# Reading an antibody interface with EspC

A lone histidine sits among arginines, acidic side chains and small nonpolar residues on a largely helical surface of EspC, a type VII excreted virulence factor from Streptomyces sp. Ag109_O5-10. That surface is the target site for an antibody Fv.

Target sequence, possibly one domain of the protein: MDMSSREIRMPLGEIVAVLQDLNEFVVSLDRLGSRQAAGTADEHTVVKFIADWDVARRLARARHVISVALDAQLSEEDNAEIDALCDQGHFYGTDGATSPSTDQSG

Starting Fv: VH: EVQLVQSGAEVKKPGASVKVSCKASGFKSNNYELHWVRQRPGQGLEWIGWIFVLEGTTMFDPKFQGKARITVDASISTAYLELSRLRSDDTAVYYCSRRRFDYWGQGTLVTVSS VL: AVVMTQTPLSLPVTLGQPASISCKSSQSLVYAGEYTLLNWFQQRPGQSPKRLIYLASKRASGVPDRFSGSGSGTDFTLKISRVEAEDLGVYYCWQYVSEPPTFGQGTKLEIK

This is the structural model for those sequences.
């Protein structure tokens, strides 16, 4: 499948809901990064943010919205290809896993 | 390869509870929901509910709300269906399946009798 | 909830002949203006259900081309061009455009 030419439709309301969650997380993480650099936040602060803002559940829901749209619009074969690409991720906490190829640290 | 393997048959008395397991193997990510489906003897398929594996969010058909509970232990890739206050008409085969319904568990017979 | 109505509920067949099963939904099954979220499942005696057709008309992997699905909106048909002994069992339509997703009652395909 040629990813660059393939288009997927989603209801605008679903797109906005996902964007709102992502924006909240991106802005919050940027502010936490600034606080860490200034010495006013630590790893406990980040863990508390993840818990208090329900980040894991909200990200899983955002992923579900996208996955349903793909299921509805792609063939079985194309969805299997997407699954294989997503399975190539650099998942934190597994043996042999490495961070993404950037050398940057926050 | 990809498999959904369910726990064995159960025999229960009315009023008891049962917990059926569904272990997923061959899945590399947790990007799926698991569905539970019931089939009473000689009857059709009835959707019970689903759970997002990581998030733990559940949804139920209204007739199972308060009756069924779906949980997951992500560390062993296993989902559970718990049914409470069992009645004889809860006797059925219970199936798990994943979001696309391309893989189904083998089914678990739950028999409720005095 | 979306009601899925199958006809007939029992379909006596002769091997080698065609068979046709109807499924009607109480609401449109169209998603995003274009895609029809309807599956057909086959359940052979004593077995788990197996997906035959997805998106109303696409055959799942390993499904013989004698099976075909058609329809849009609210009216759907599963056809078997030549019934074989392995096709005997129960067939279910199923929608997932609206929660809760719902099954049709099933159509039992059996020898005349």
């Amino acid at each position: 499948m040629d990813m660059s030419s393939r288009e997927i439709r989603m209801p605008l309301g679903e797109i906005v809901a996902v964007l709102q969650d992502l924006n909240e997380f991106v802005v919050s993480l940027d502010r936490l990064g600034s606080r860490q650099a200034a010495g006013t936040a630590d790893e406990h602060t980040v863990v508390k943010f993840i818990a208090d803002w329900d980040v894991a559940r909200r990200l899983a829901r955002a992923r579900h919205v996208i996955s349903v749209a793909l299921d509805a619009q792609l063939s079985e074969e194309d969805n299997a290809e997407i699954d294989a690409l997503c399975d190539q991720g650099h998942f934190y906490g597994t043996d042999g896993a490495t961070s993404p190829s950037t050398d940057q640290s926050g | 390869e990809v498999q959904l393997v369910q726990s064995g048959a159960e025999v229960k008395k009315p009023g008891a509870s049962v917990k059926v397991s569904c272990k997923a193997s061959g899945f590399k990510s947790n990007n799926y929901e698991l569905h539970w489906v019931r089939q009473r003897p000689g009857q059709g398929l009835e959707w019970i509910g689903w759970i997002f594996v990581l998030e733990g969010t559940t949804m139920f058909d209204p007739k199972f709300q308060g009756k069924a509970r779906i949980t997951v232990d992500a560390s062993i890739s296993t989902a559970y269906l718990e049914l409470s206050r069992l009645r004889s008409d809860d006797t059925a085969v219970y199936y798990c399946s994943r979001r696309r319904f391309d893989y189904w568990g083998q089914g678990t017979l739950v028999t409720v009798s005095s | 909830a979306v009601v899925m109505t199958q006809t007939p509920l029992s379909l006596p067949v002769t091997l080698g002949q065609p068979a046709s099963i109807s499924c009607k939904s109480s609401q449109s099954l169209v998603y995003a203006g274009e895609y029809t979220l309807l599956n057909w499942f086959q359940q052979r005696p004593g077995q788990s259900p197996k997906r035959l057709i997805y998106l109303a008309s696409k055959r799942a992997s390993g499904v013989p081309d004698r099976f075909s699905g058609s329809g849009s909106g609210t009216d759907f048909t599963l056809k078997i061009s030549r019934v074989e002994a392995e096709d005997l069992g129960v067939y279910y339509c199923w929608q997932y455009v609206s929660e809760p997703p719902t099954f049709g009652q099933g159509t039992k395909l059996e020898i005349k």

All structures are predicted, and every outcome comes from comparing those predictions, with nothing measured. Numbering is sequential along each chain. Each step modifies the parent, meaning the best design so far.

## Step 1

What follows from heavy-chain p.Ser29Ala/p.Arg99Tyr, in CDR-H1 and CDR-H3?

The modelled interaction gets weaker, and the parent stays. Ser29 only grazes target Asp87, whereas Arg99 forms a salt bridge with target Asp71. The variant cannot be placed reliably. Losing the positive charge is a plausible cause, though neither substitution is tested alone.

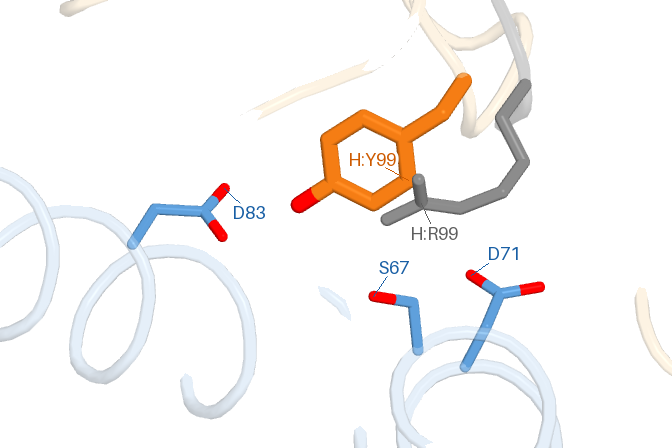
Heavy-chain p.Arg99Tyr near target Ser67, Asp71 and Asp83, with the old side chain gray, the new one orange and target residues blue. These views use one predicted model apiece and draw its polar contacts as dashes; the text counts only contacts that most of the models share.

## Step 2

How does heavy-chain p.Asn31Gln fare with light-chain p.Tyr31Leu, each in its chain's first CDR?

The pair weakens the modelled interaction and is dropped. In the parent, Asn31 hydrogen-bonds to target Arg63 and Ser67, while Tyr31 lies against target Pro11, Ala69 and Ala72 and hydrogen-bonds to Glu14. Glutamine lengthens the amide's reach and leucine lacks a hydroxyl, but no dependable pose emerges to show which matters.

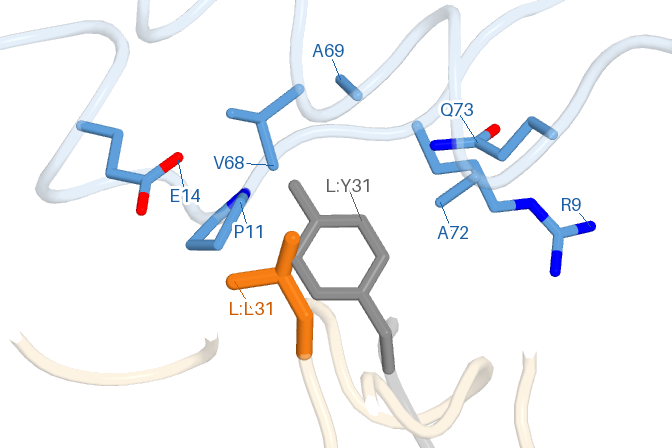
Light-chain p.Tyr31Leu near target Pro11, Glu14, Ala69 and Ala72.

## Step 3

What does heavy-chain p.Phe52Met/p.Arg100Tyr do, in CDR-H2 and CDR-H3?

The modelled interaction is about level, so the parent stays. Phe52 rests on target Arg61 and His64; methionine meets Arg63 instead. Arg100's salt bridges to target Asp71 and Asp83 give way to tyrosine packing and hydrogen bonding with Asp71. Heavy-chain Glu55 gains a salt bridge to target Arg63 as CDR-H1 loses contacts, so gains may offset losses.

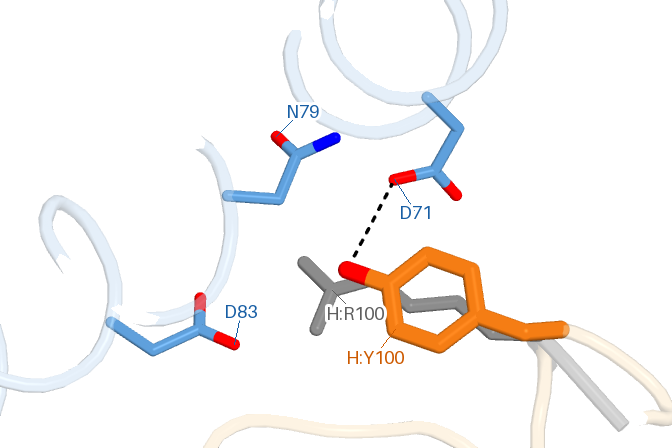
Heavy-chain p.Arg100Tyr near target Asp71, Asn79 and Asp83.

## Step 4

What is the effect of heavy-chain p.Ser29Asn in CDR-H1?

The modelled interaction hardly changes, and serine is retained. Serine brushes target Asp87, while the longer asparagine reaches Phe91. Heavy-chain Asn31 loses its hydrogen bond to target Arg63, perhaps cancelling any benefit.

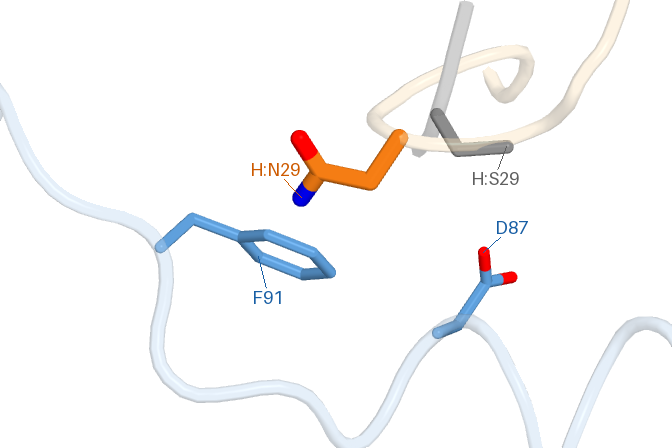
Heavy-chain p.Ser29Asn near target Asp87 and Phe91.

## Step 5

How does the design respond to light-chain p.Tyr54Ile, in the framework beside CDR-L2?

The modelled interaction gets stronger, and this variant becomes the parent. Tyrosine lies against target Ser75 and Glu76 and hydrogen-bonds to the Glu76 backbone; the smaller isoleucine only skims Glu76. Other light-chain contacts with target Ala72 and Glu76 also disappear. These losses do not explain the gain.

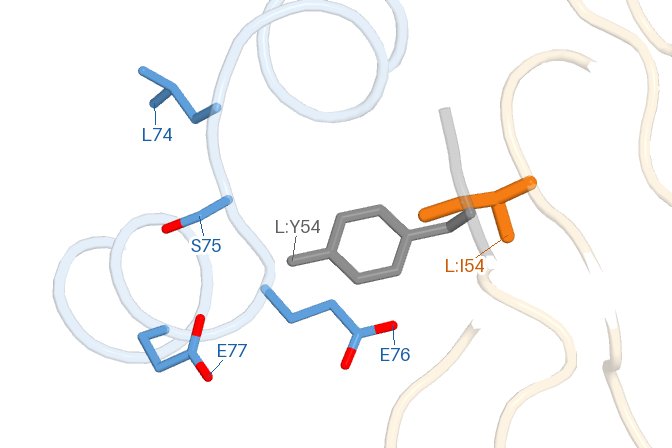
Light-chain p.Tyr54Ile beside target residues Leu74 through Glu77.

## Step 6

What comes of light-chain p.Ala32Glu in CDR-L1?

A weaker modelled interaction results, so alanine stays. Alanine sits on target Pro11. Glutamate also touches Arg9 and Met10, but forms no salt bridge. Heavy-chain Ser29 gains a hydrogen bond to target Asp87, while heavy-chain packing on Ala60, Arg61 and Arg63 is lost. An unpaired charge beside nonpolar residues may be the cost.

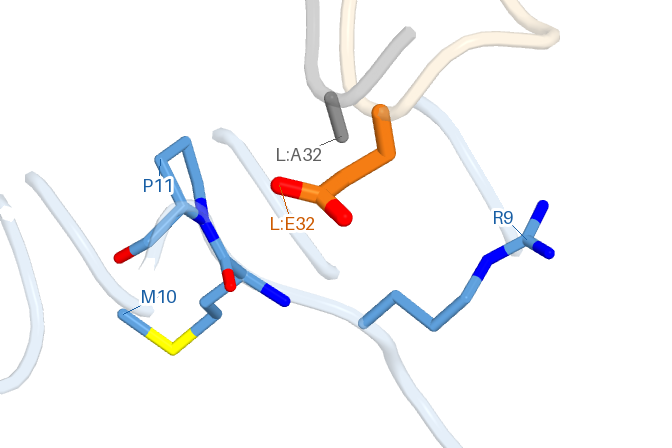
Light-chain p.Ala32Glu near target Arg9, Met10 and Pro11.

## Step 7

What happens with heavy-chain p.Arg99Leu and light-chain p.Tyr31Phe?

The modelled interaction gets much weaker, and both are discarded. Leucine cannot replace Arg99's salt bridge to target Asp71 and makes no lasting contact. Phenylalanine lacks the hydroxyl that bonds Tyr31 to target Glu14, and it settles on Val65 and Val68 as the pose shifts. Either polar link, or both, may be needed to keep the Fv aligned.

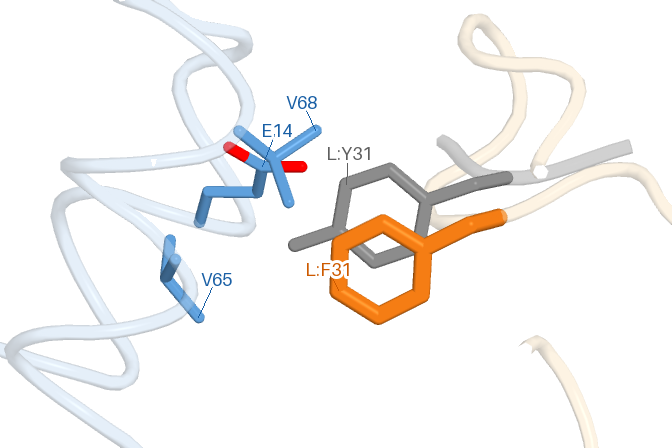
Light-chain p.Tyr31Phe near target Glu14, Val65 and Val68, with the old binder laid onto the new pose.

## Step 8

Where does heavy-chain p.Glu55Asp/p.Asp102Glu, in CDR-H2 and CDR-H3, leave the design?

It strengthens the modelled interaction, and both substitutions carry forward. Glu55 rests on target Ala56 and Ala60, which offer no countercharge; the shorter aspartate forms a salt bridge with Arg63. Asp102 has no stable contact, and glutamate merely grazes target Glu76. The pose shifts, bringing heavy-chain Ser29 and Asn31 into hydrogen bonds with target Asp83. The charge pairing is an appealing explanation, but credit belongs to the two substitutions together.

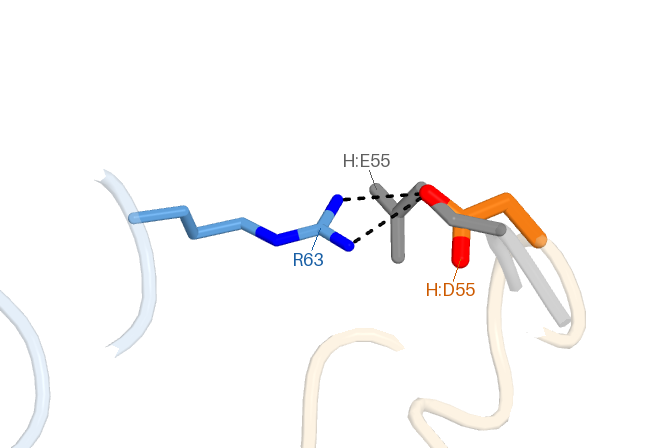
Heavy-chain p.Glu55Asp near target Arg63, with the old binder laid onto the new pose.

## Step 9

What does heavy-chain p.Thr57Ile bring to CDR-H2?

The modelled interaction grows stronger, making this the new parent. Threonine touches target Ala60, while isoleucine covers Ala56 as well. Heavy-chain Met59 gains packing on target Arg57, and light-chain Tyr31 on Glu14. Trading a hydroxyl for more hydrocarbon probably suits this small alanine patch.

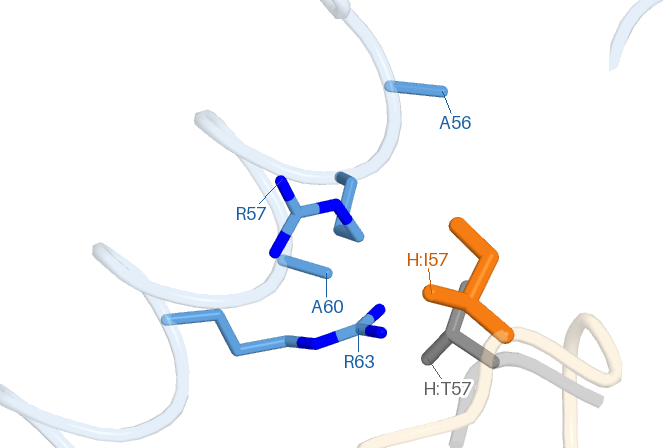
Heavy-chain p.Thr57Ile near target Ala56, Arg57, Ala60 and Arg63.

## Step 10

How does heavy-chain p.Phe101Leu combine with light-chain p.Pro100Ile, each in its chain's third CDR?

The modelled interaction stays much the same, as does the parent. Neither position holds a target contact before or after. Heavy-chain Ser29 gains a hydrogen bond to target Asp87, while heavy-chain Met59 leaves target Arg57 and light-chain Glu99 leaves target His64.

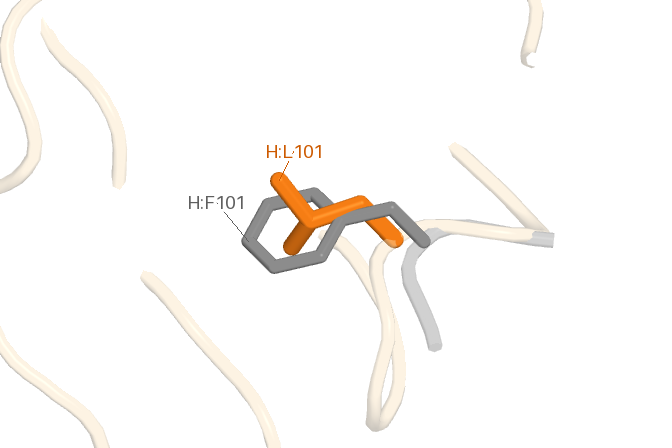
Heavy-chain p.Phe101Leu, with no target residue close enough to draw.

## Step 11

What if heavy-chain p.Phe101Leu accompanies light-chain p.Ala56Leu in CDR-L2?

There is little change in the modelled interaction, and neither is kept. Both positions lack persistent target contacts, so the added hydrocarbon at light-chain 56 apparently has nothing to cover. Light-chain Tyr31 loses its packing on target Glu14.

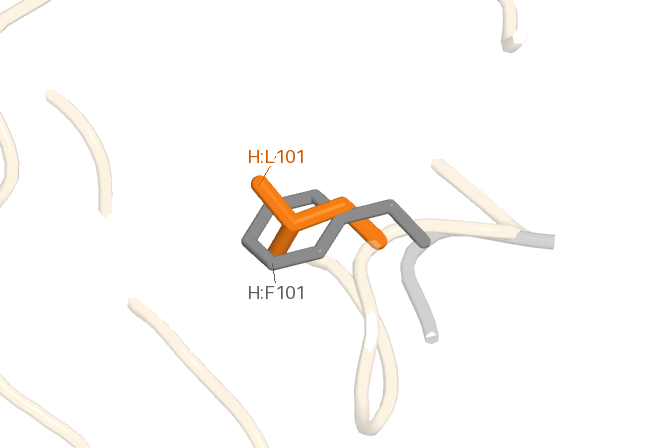
Heavy-chain p.Phe101Leu, shown without target residues because none lies near enough.

## Step 12

What does heavy-chain p.Phe101Leu do alone?

The modelled interaction is essentially unchanged, and phenylalanine stays. Neither side chain engages the target steadily, which likely explains the tolerance. Heavy-chain Ser29 exchanges packing on target Asp87 for a hydrogen bond.

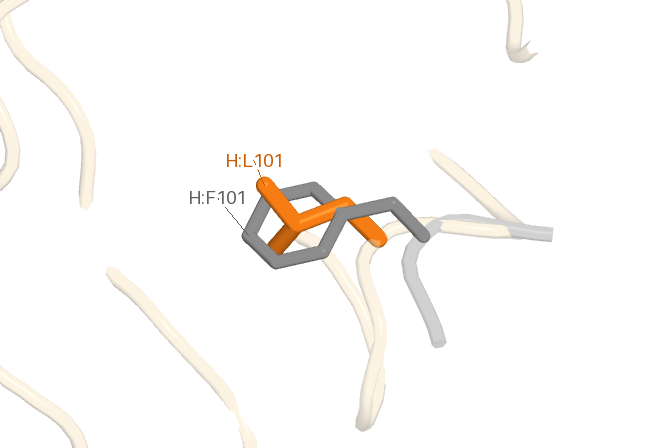
Heavy-chain p.Phe101Leu, with the target too distant to be drawn.

## Step 13

How does heavy-chain p.Ile57Tyr play out in CDR-H2?

Tyrosine makes the modelled interaction weaker, so isoleucine remains. The ring keeps the contacts with target Ala56 and Ala60 and adds Arg57, but heavy-chain Met59 loses its hold on that arginine. With isoleucine ahead of both threonine and tyrosine, the patch seems to prefer a medium-sized nonpolar group.

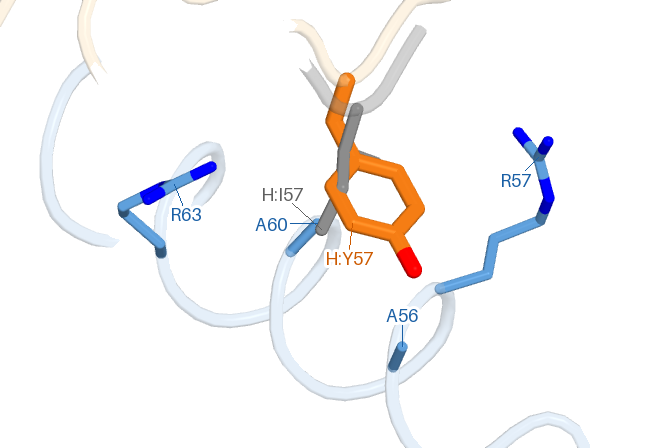
Heavy-chain p.Ile57Tyr near target Ala56, Arg57, Ala60 and Arg63.

## Step 14

What results from heavy-chain p.Phe52Tyr with light-chain p.Leu55Tyr, each in its chain's second CDR?

The modelled interaction weakens sharply, and the parent stands. Both rings at position 52 lie against target Arg63. Tyr55 keeps leucine's contact with target Ala72 and adds hydrogen bonds to the backbone of Asp71 and Ala72. However, heavy-chain Arg99 loses a salt bridge to target Asp83. That may outweigh the new bonds, though neither tyrosine can be singled out.

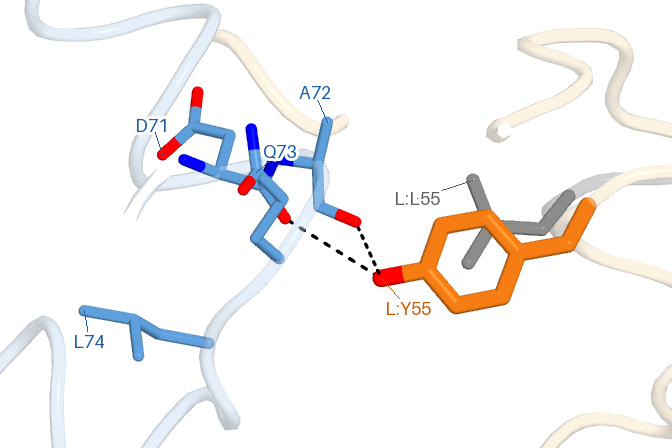
Light-chain p.Leu55Tyr beside target residues Asp71 through Leu74.

## Step 15

What about heavy-chain p.Phe52Arg with light-chain p.Tyr96Glu in CDR-L3?

The modelled interaction is far weaker, and the pair is dropped. In the parent, Phe52 leans on target Arg63 and Tyr96 on target Val68. The variant has no trustworthy pose. Placing a positive charge beside arginine, or a carboxylate against valine, could each be costly.

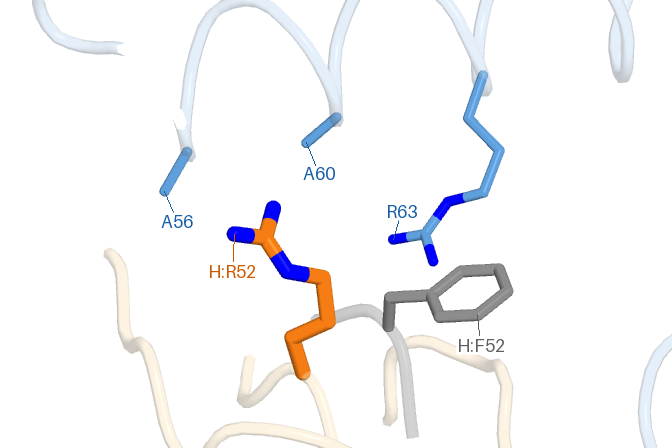
Heavy-chain p.Phe52Arg near target Ala56, Ala60 and Arg63.

## Step 16

How do heavy-chain p.Asp55Ala and light-chain p.Glu34Tyr, in CDR-H2 and CDR-L1, affect the design?

They leave the modelled interaction much weaker, and neither is adopted. Asp55 forms a salt bridge with target Arg63, and Glu34 with target Arg9. Neither replacement is charged, and the variant's placement is uncertain. This suggests that at least one of these pairings matters.

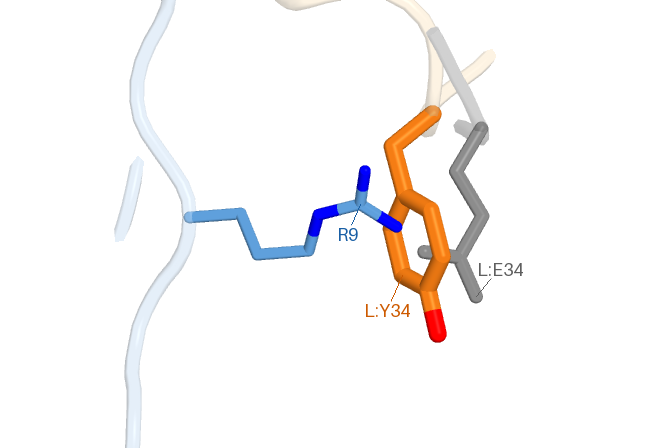
Light-chain p.Glu34Tyr near target Arg9, with the variant laid onto the parent's pose.

## Step 17

What does light-chain p.Pro100Ile do by itself?

The modelled interaction holds roughly steady, and proline stays. Neither residue keeps contact with the target. As in step 10, heavy-chain Met59 leaves target Arg57 and light-chain Glu99 leaves target His64, so those contacts appear dispensable here.

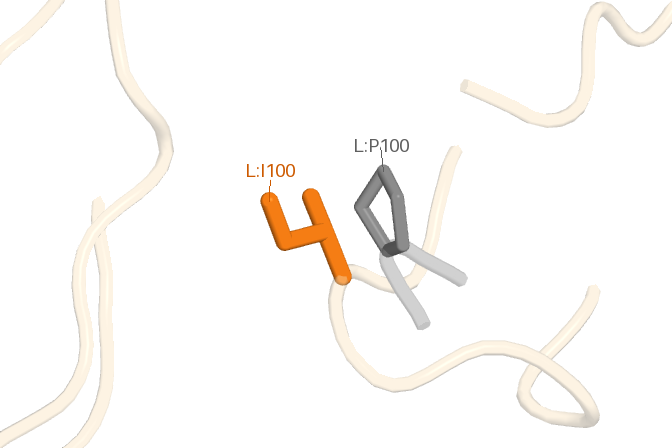
Light-chain p.Pro100Ile, with no target residue near enough to show.

## The resulting design

The best design comes from step 9 and carries heavy-chain p.Glu55Asp/p.Thr57Ile/p.Asp102Glu and light-chain p.Tyr54Ile. Its modelled interaction is far stronger than the starting design's, and its interface is predicted with confidence.

Final Fv: VH: EVQLVQSGAEVKKPGASVKVSCKASGFKSNNYELHWVRQRPGQGLEWIGWIFVLDGITMFDPKFQGKARITVDASISTAYLELSRLRSDDTAVYYCSRRRFEYWGQGTLVTVSS VL: AVVMTQTPLSLPVTLGQPASISCKSSQSLVYAGEYTLLNWFQQRPGQSPKRLIILASKRASGVPDRFSGSGSGTDFTLKISRVEAEDLGVYYCWQYVSEPPTFGQGTKLEIK

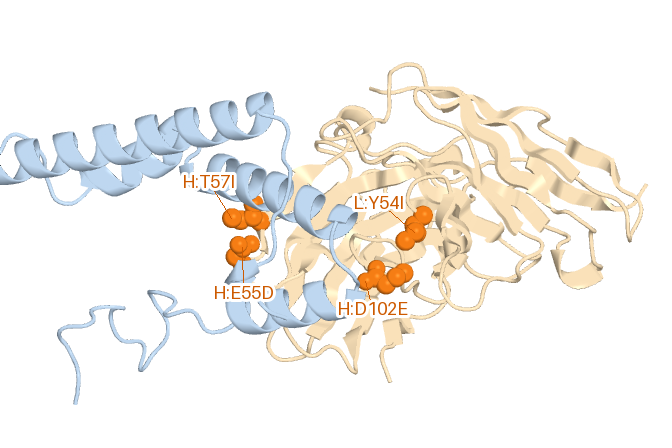
The whole final complex, with the target pale blue, the binder pale orange and side chains that differ from the start as orange spheres.

## What this target wants

The predictions favor complementary charges across the site: heavy-chain Arg99 for target Asp71 and Asp83, heavy-chain Asp55 for target Arg63, and light-chain Glu34 for target Arg9. They also favor light-chain Tyr31, whose hydroxyl reaches target Glu14. The evidence for each comes from paired substitutions, so their individual contributions remain uncertain.

The clearest preferences are for isoleucine at heavy-chain 57, over target Ala56 and Ala60, isoleucine rather than tyrosine at light-chain 54, and alanine rather than glutamate at light-chain 32. Further packing comes from heavy-chain Phe52 on target Arg63, light-chain Leu55 on target Ala72 and light-chain Tyr96 on target Val68. Heavy-chain Glu33 and Trp50 meet target His64, and light-chain Arg51 pairs with target Glu76, but these positions are untested.

Hydrophobic swaps away from the target offer little predicted benefit. The predictions argue against stripping the charge pairs above, putting unpaired charges on nonpolar patches, or adding aromatic bulk at heavy-chain 57, even when the new side chain touches more of the target.